Nanobody design against an archaeal JAB domain-containing protein

Target sequence: MSFRFKKELLEALCDACRQVYPNEFLALLGVKKDKGLVEEFVAVPAEFGRNFSSYRLDLLPIDSSIVGSIHSHPSASANPSIQDLKVFARGKVNLIIAFPFDLKTIKAFDNHGKELEIVME

Starting nanobody (VHH) sequence: QVQLVESGGGLVQAGGSLRLSCAASGFTIRISNSAWYRQAPGKEREWVAAIKPLIGTTKYADSVKGRFTISRDNAKNTVYLQMNSLKPEDTAVYYCYVNLVGDYWGQGTQVTVSA

Predicted starting complex, target first:
């Protein structure tokens, strides 16, 4: 299944990455009525992606609408690390946003780490 | 520096209404997870309502559904909890909670509902 992204969503994610820099930003990506349109996210602590079982998920508004993830790189490279590839396997679509956190620094990947084209609406 | 300032608490008779406000500074509320929690004396803090970033999908605890409404004003960088049909069981200190990179809590505002 291919995903499209609301432009406002991608801009908000970039803004979030800039606001938390130099800390890592991490969020889960969600859909609503249109299951192919990513239009919401839930911010999570950066360590959440490494230790799902150790965090109180009931404190966050996480639900079945989640389809993937986004995290930031403090470098200018949006290429996934080995650790990123392990996390990607849990989602259908995964974004990396690299410094300086603009729309052009975003790369998208499927659950196997294959780069996807970003289609905006 | 992140700061959260709650206001709007007070004493109200059962069946009445209050609106709580949580003014945020030091970050943008629009891109944050926002929620209200409450704690009654001698009880654990419990989640009440949440609003997701951006388009603002909301969620509520069963005990408050249909009576409470969480909302957000991005221009004022403020989250609200409209509490209607208040019951004595709603008496508690209400806390604003925001998550972006970490957990941020307000100092709390007292809500007291008399019979």
């Amino acid at each position: 299944m291919s995903f499209r992204f609301k432009k406002e969503l991608l801009e908000a994610l970039c803004d979030a990455c800039r606001q938390v820099y130099p800390n890592e930003f991490l969020a889960l990506l969600g859909v609503k009525k249109d299951k192919g349109l990513v239009e919401e996210f839930v911010a999570v602590p950066a360590e959440f992606g490494r230790n799902f079982s150790s965090y109180r998920l009931d404190l966050l508004p996480i639900d079945s609408s989640i389809v993937g993830s986004i995290h930031s790189h403090p470098s200018a490279s949006a290429n996934p690390s080995i650790q990123d590839l392990k996390v990607f396997a849990r989602g259908k679509v995964n974004l990396i946003i690299a410094f300086p956190f603009d729309l052009k620094t975003i790369k998208a990947f499927d659950n196997h780490g294959k780069e996807l084209e970003i289609v905006m609406e | 520096q992140v700061q959260l300032v709650e206001s709007g608490g007070g004493l109200v008779q059962a069946g009445g209404s209050l609106r709580l406000s949580c003014a945020a500074s030091g970050f943008t509320i629009r891109i944050s997870n926002s929620a209200w929690y409450r704690q009654a004396p001698g009880k654990e803090r419990e989640w009440v309502a949440a609003i997701k970033p951006l388009i603002g999908t909301t969620k509520y605890a069963d005990s408050v559904k249909g009576r409470f409404t969480i909302s957000r004003d991005n221009a004022k960088n403020t989250v609200y909890l409209q509490m209607n049909s208040l019951k004595p069981e709603d008496t508690a200190v209400y806390y604003c909670y925001v998550n972006l990179v970490g957990d941020y809590w307000g100092q709390g505002t007292q809500v007291t509902v008399s019979a």

The site on the target combined a helix face (E8, L9, A12, D15, A16, Q19, V20), a strand running from E39 to A43, and nearby residues including F25, K32, V44, P45 and the stretch from L59 to D63. Much of it was nonpolar, with charged side chains interspersed. All structures and binding effects described here were computed, not measured. Numbering is sequential along each chain and does not follow an antibody scheme.

In the starting design, the binder's CDR1 loop met the helix and reached the strand, CDR2 lay against the strand and its neighbors, and CDR3 covered target V20 and F25. Each mutation was made on the running best, initially this starting design.

1. The P53I change, in CDR2, was predicted to hurt binding severely. The proline had rested against target F41, and with isoleucine the nanobody could not be placed reliably. Proline restricts the backbone, so it may have held the loop in shape in a way that another nonpolar residue could not.

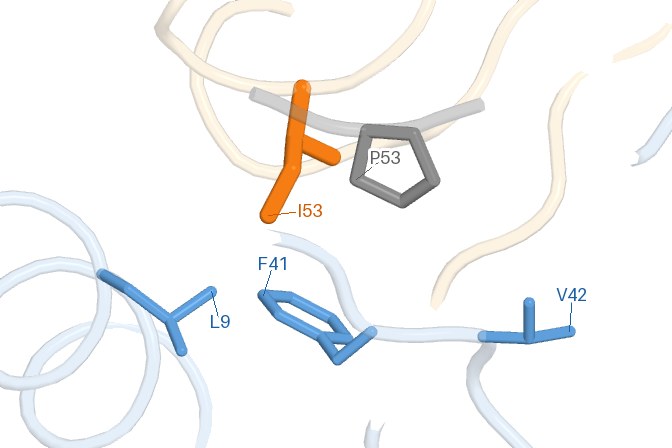
Close-up of P53I, with the old side chain gray, the new one orange, and target L9, F41 and V42 blue. In every panel, a dashed line is a polar contact in that particular model; a bond that most other predictions lack is treated as absent in the text.

2. The I31V variant, altered in CDR1, was expected to associate about as readily as the running best. Isoleucine had touched target A16 and Q19, whereas the shorter valine kept only A16. New contacts from binder L54 to target E8 and binder V101 to target N23 may have compensated. Isoleucine stayed.

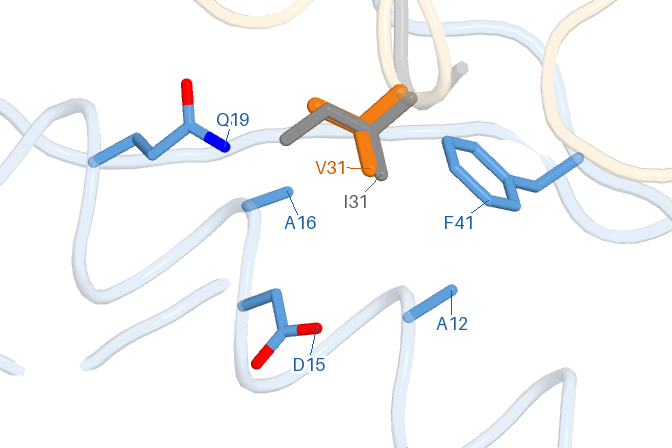
I31V beside target A12, D15, A16 and Q19.

3. For binding to the target, F27Y in CDR1 was predicted to be neutral. Both rings merely grazed target Q19, so the added hydroxyl apparently found little to do. Binder N99 gained contact with target L60, but the mutation was not kept.

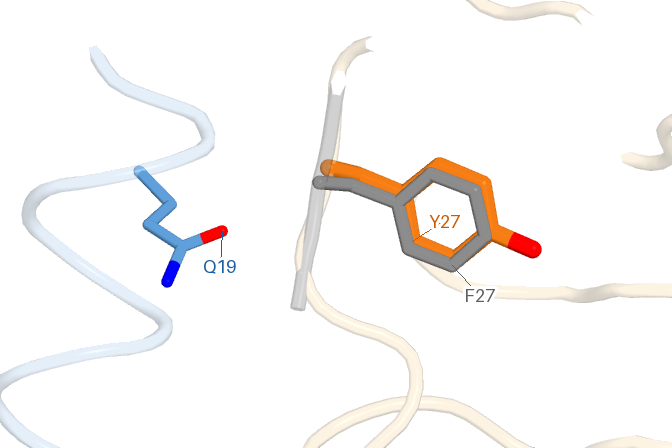
F27Y beside target Q19.

4. The T57R change, in CDR2, greatly weakened predicted binding. Threonine had hydrogen-bonded to target K32 and E40, and the arginine design had no dependable binding geometry. Although arginine can pair with glutamate, it was probably too long here, and its charge may have repelled the target's lysine.

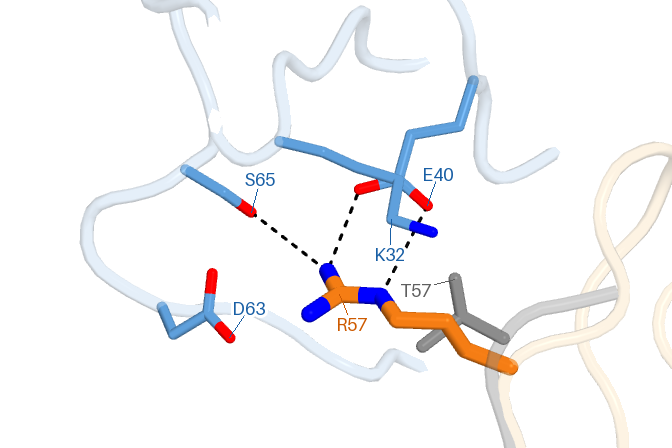
T57R with target K32, E40, D63 and S65.

5. The T57N variant was expected to associate far less readily than the running best. Asparagine is uncharged and can both donate and accept hydrogen bonds, yet it too gave no convincing complex. This suggested that bonding to target K32 and E40 depended on threonine's particular shape and hydroxyl position.

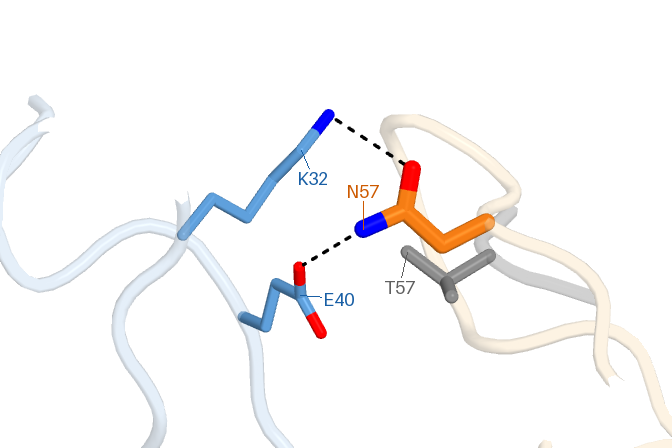
T57N with target K32 and E40.

6. For modelled binding, T28L in CDR1 was detrimental. Threonine had made a hydrogen bond to target Q19, which leucine only brushed. A hydrocarbon side chain cannot hydrogen-bond to an amide, and leucine seemingly offered too little packing in exchange.

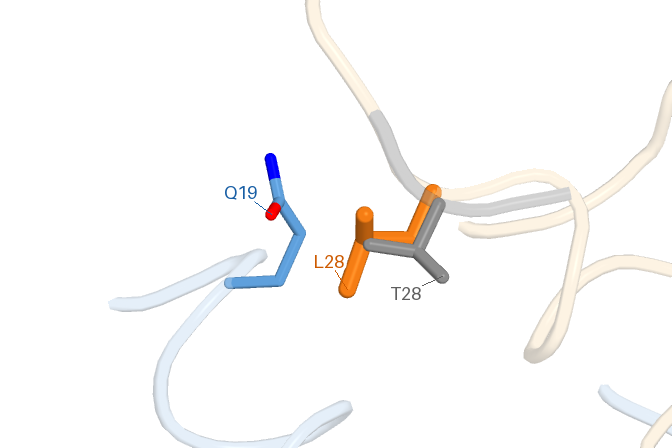
T28L next to target Q19.

7. The R30L change, in CDR1, was predicted to hurt binding badly. Arginine had made only glancing contact with target A12 and D15, yet its replacement left the binder's placement uncertain. Those contacts did not explain so large an effect, though attraction to the acidic D15 may have mattered.

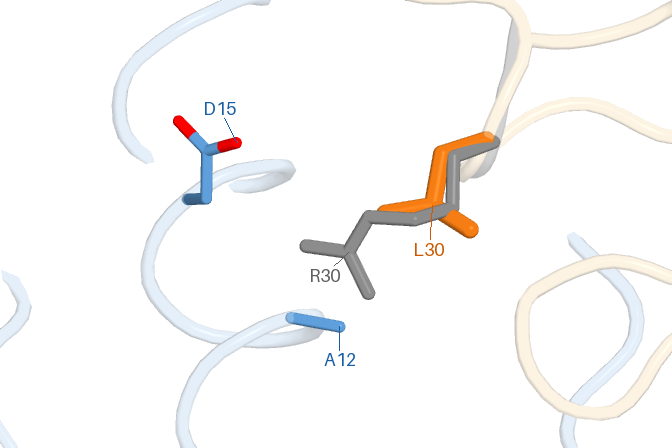
R30L near target A12 and D15.

8. The N33L variant, altered in CDR1, was expected to associate less readily than the running best. Asparagine had hydrogen-bonded to the backbone of target A43 while lying against target A43 and P61. Leucine gave no reliable complex, perhaps because it would cover a polar backbone group without supplying a partner for it.

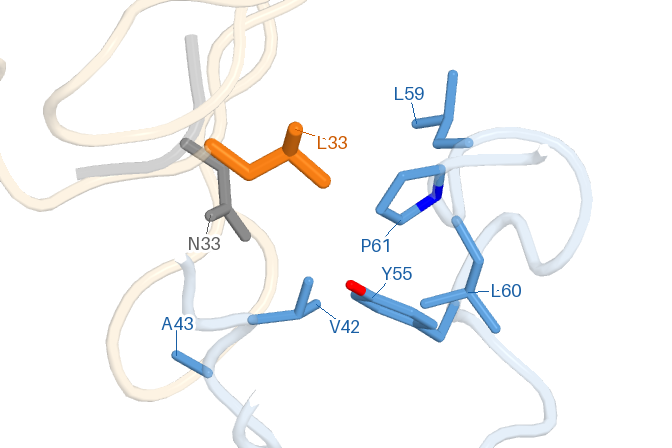
N33L among target V42, A43, L59, L60 and P61.

9. For binding to the target, L54K in CDR2 was predicted to be highly detrimental. Leucine had sat in a nonpolar patch formed by target L9, A12 and F41, and the lysine design found no trustworthy placement. Burying a charge there was probably too costly, even with target glutamates nearby.

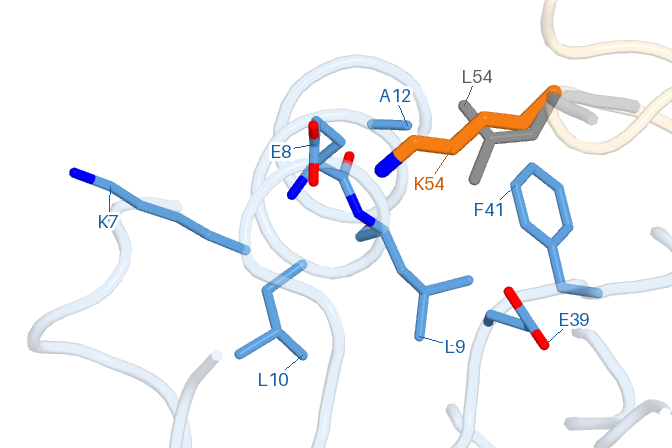
L54K laid onto the earlier design's pose, with target E8, L9, A12, E39 and F41.

10. The N99L change, in CDR3, was predicted to help binding. Asparagine had only skimmed target A43, V44, P45 and L60, whereas leucine settled against A43, V44 and P45. Binder V101 also reached target N23. A hydrocarbon likely suited this nonpolar surface better than an amide did, and the design became the running best.

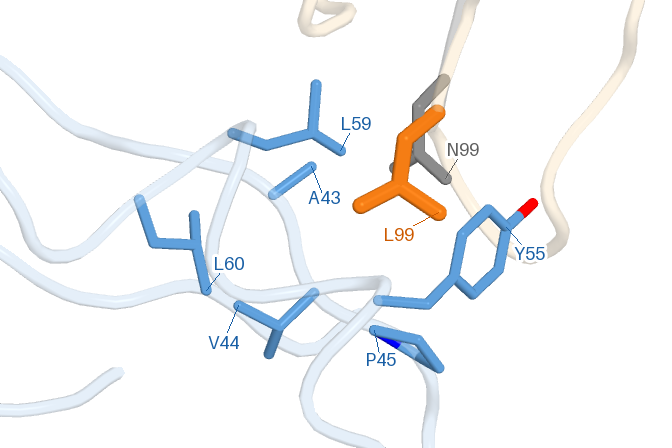
N99L with target A43, V44, P45 and L60.

11. The I31L variant was expected to associate more readily than the running best. Isoleucine had contacted target A16 and Q19, while leucine lay along A12, D15 and A16 of the same helix. The two side chains are isomers, so the gain probably came from shape, with leucine branching farther from the backbone. I31L was carried forward with N99L.

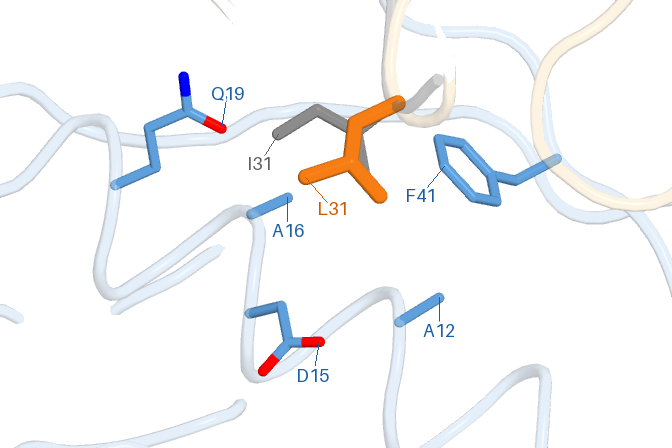
I31L beside target A12, D15, A16 and Q19.

12. For computed binding, K52R in CDR2 was detrimental. Arginine kept lysine's salt bridges to target E40 and D63, its hydrogen bond to S65 and its contact with V42, but traded packing against target P61 for a bond to that residue's backbone. Binder N33 also lost target P61, and binder Y97 and W105 lost target L59. The bulkier charged group may have pushed this stretch away.

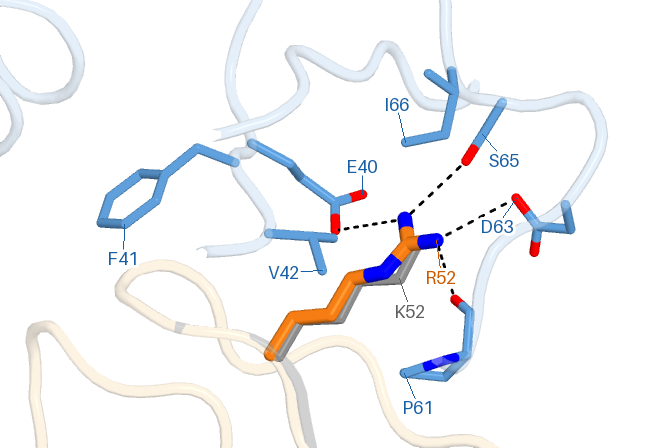
K52R among target E40, V42, P61, D63 and S65.

13. The L54P change sharply reduced predicted binding. Proline still touched target L9, A12 and F41, while binder P53 gained a backbone hydrogen bond to target F41 and binder K52 gained packing against target E40. However, binder L31 lost target A16, and binder N33 and K52 lost target P61. Consecutive prolines may have reshaped CDR2 and shifted the whole interface.

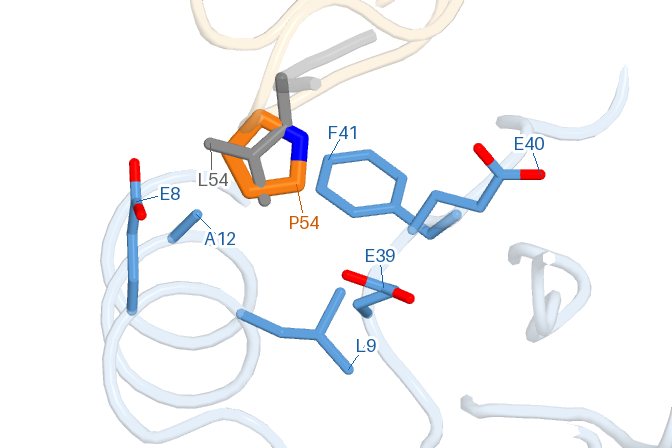
L54P with target L9, A12, E40 and F41.

14. The L54M variant was expected to associate less readily than the running best. Methionine retained target A12 and F41 but lost L9. Its flexible, unbranched chain presumably fitted the patch less snugly than leucine did.

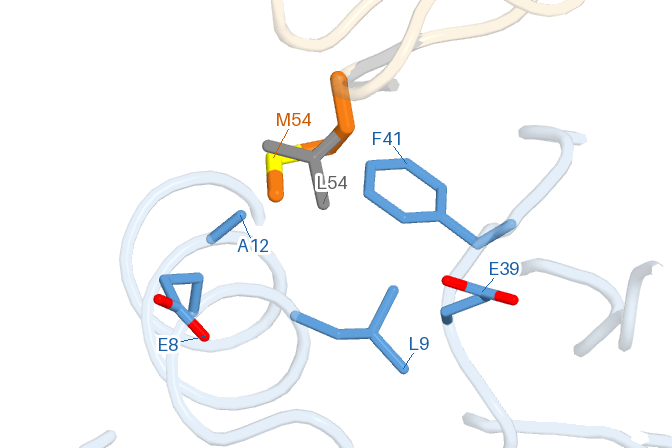
L54M with target L9, A12 and F41.

15. For binding to the target, L100F in CDR3 was predicted to be strongly detrimental. The ring kept leucine's contacts with target V20 and F25 and added A16 and A43, and binder L31, Y37 and L99 also gained interactions. Yet binder T28 lost its hydrogen bond to target Q19, while binder N33 and I55 lost packing against target A43 and K32, respectively. The larger side chain may have made room by unsettling more valuable contacts.

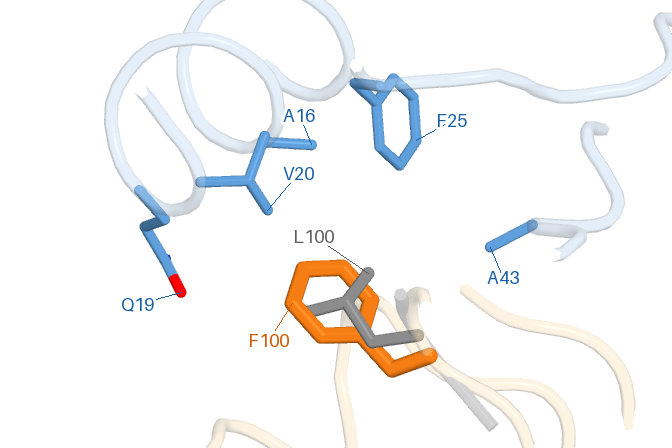
L100F among target A16, V20, F25 and A43.

16. The L99I change was neutral for predicted binding. Isoleucine covered target A43, V44 and P45 as leucine had, suggesting that this surface accepted either branching pattern. Binder V101 gained a backbone hydrogen bond with target A46, while binder W105 lost target L59. Leucine was retained.

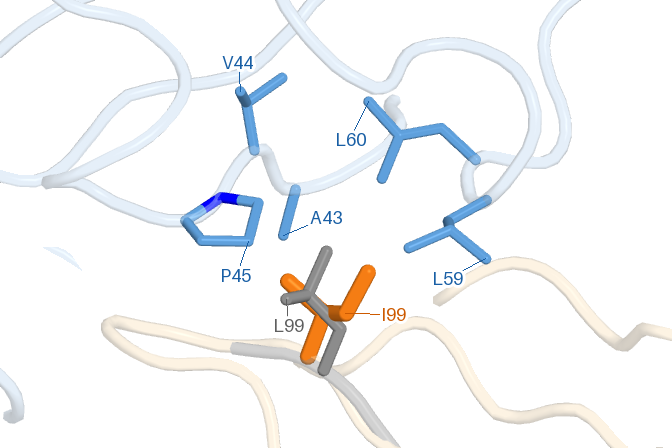
L99I with target A43, V44, P45 and L59.

17. The L31R variant was expected to associate much less readily than the running best. Leucine had fitted against target A12, D15 and A16, and with arginine no well-defined complex emerged. Despite a possible partner in target D15, a long, charged side chain probably did not suit the close approach to the alanines.

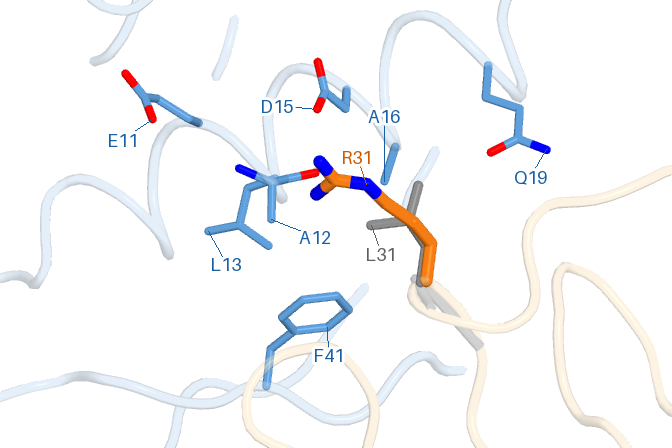
L31R laid onto the earlier design's pose, with target A12, D15, A16 and Q19.

18. For modelled binding, L54I was highly detrimental. Isoleucine kept target A12 and F41 but touched E8 in place of L9. Branching next to the backbone may have spoiled the fit, although this modest shift in contacts hardly explained the size of the loss.

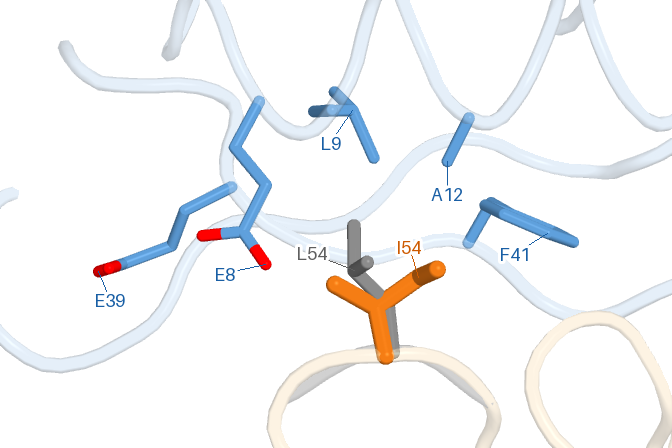
L54I with target E8, L9, A12 and F41.

19. The F27I change was predicted to help binding. Phenylalanine had only grazed target Q19, and isoleucine made no lasting contact with the target, so direct contacts did not explain the gain. A smaller, nonaromatic side chain may have let CDR1 settle more favorably. The mutation was kept.

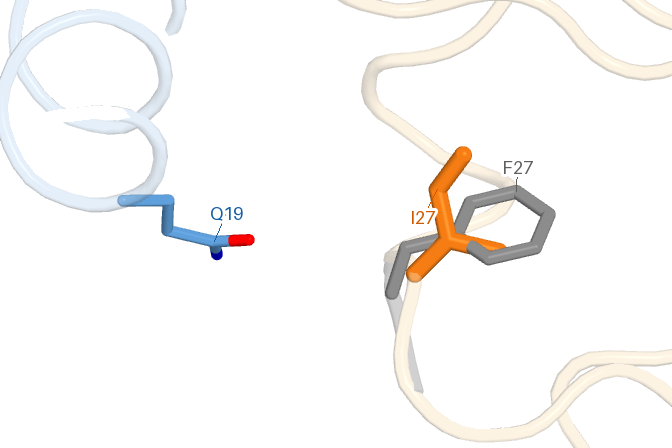
F27I with target Q19.

The best design overall carried F27I, I31L and N99L: QVQLVESGGGLVQAGGSLRLSCAASGITIRLSNSAWYRQAPGKEREWVAAIKPLIGTTKYADSVKGRFTISRDNAKNTVYLQMNSLKPEDTAVYYCYVLLVGDYWGQGTQVTVSA

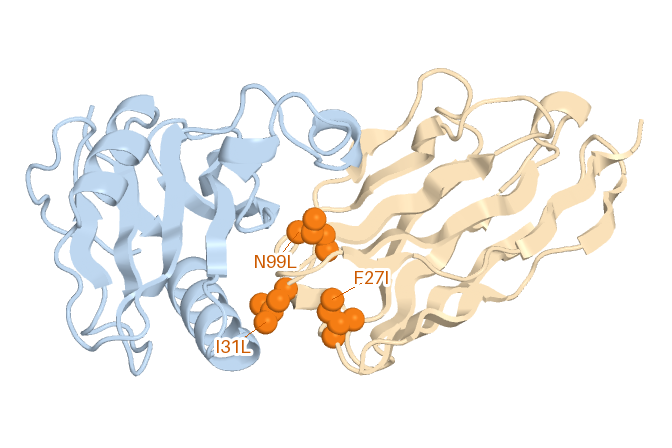
The whole final complex, with the target pale blue, the binder pale orange, and side chains that differ from the start as orange spheres.

This design was predicted to bind far better than the start, and its interface was modelled with confidence. It included salt bridges from binder R30 to target D15 and from binder K59 to target D63, with binder Y37, Y97 and W105 gathered against target L59.

On the target's nonpolar surfaces, the predictions favored aliphatic side chains of closely matched shape. Leucine was preferred at binder position 31 against the helix, at 54 against target L9, A12 and F41, and at 100 against target V20 and F25. Either leucine or isoleucine served at binder position 99, over target A43 to P45. Isoleucine at binder position 27 and proline at 53 were also favored, possibly for their effects on loop shape.

At the polar contacts, the predictions favored keeping the binder's original residues: T28 for target Q19, R30 for target D15, N33 for the backbone of target A43, K52 for target E40 and D63, and T57 for target K32 and E40. In the binder, they disfavored a positive charge at 31 or 54, extra bulk at 52 or 100, and leucine in place of the polar residues at 28, 30 and 33. At 54 and 57, even chemically similar replacements lowered predicted binding.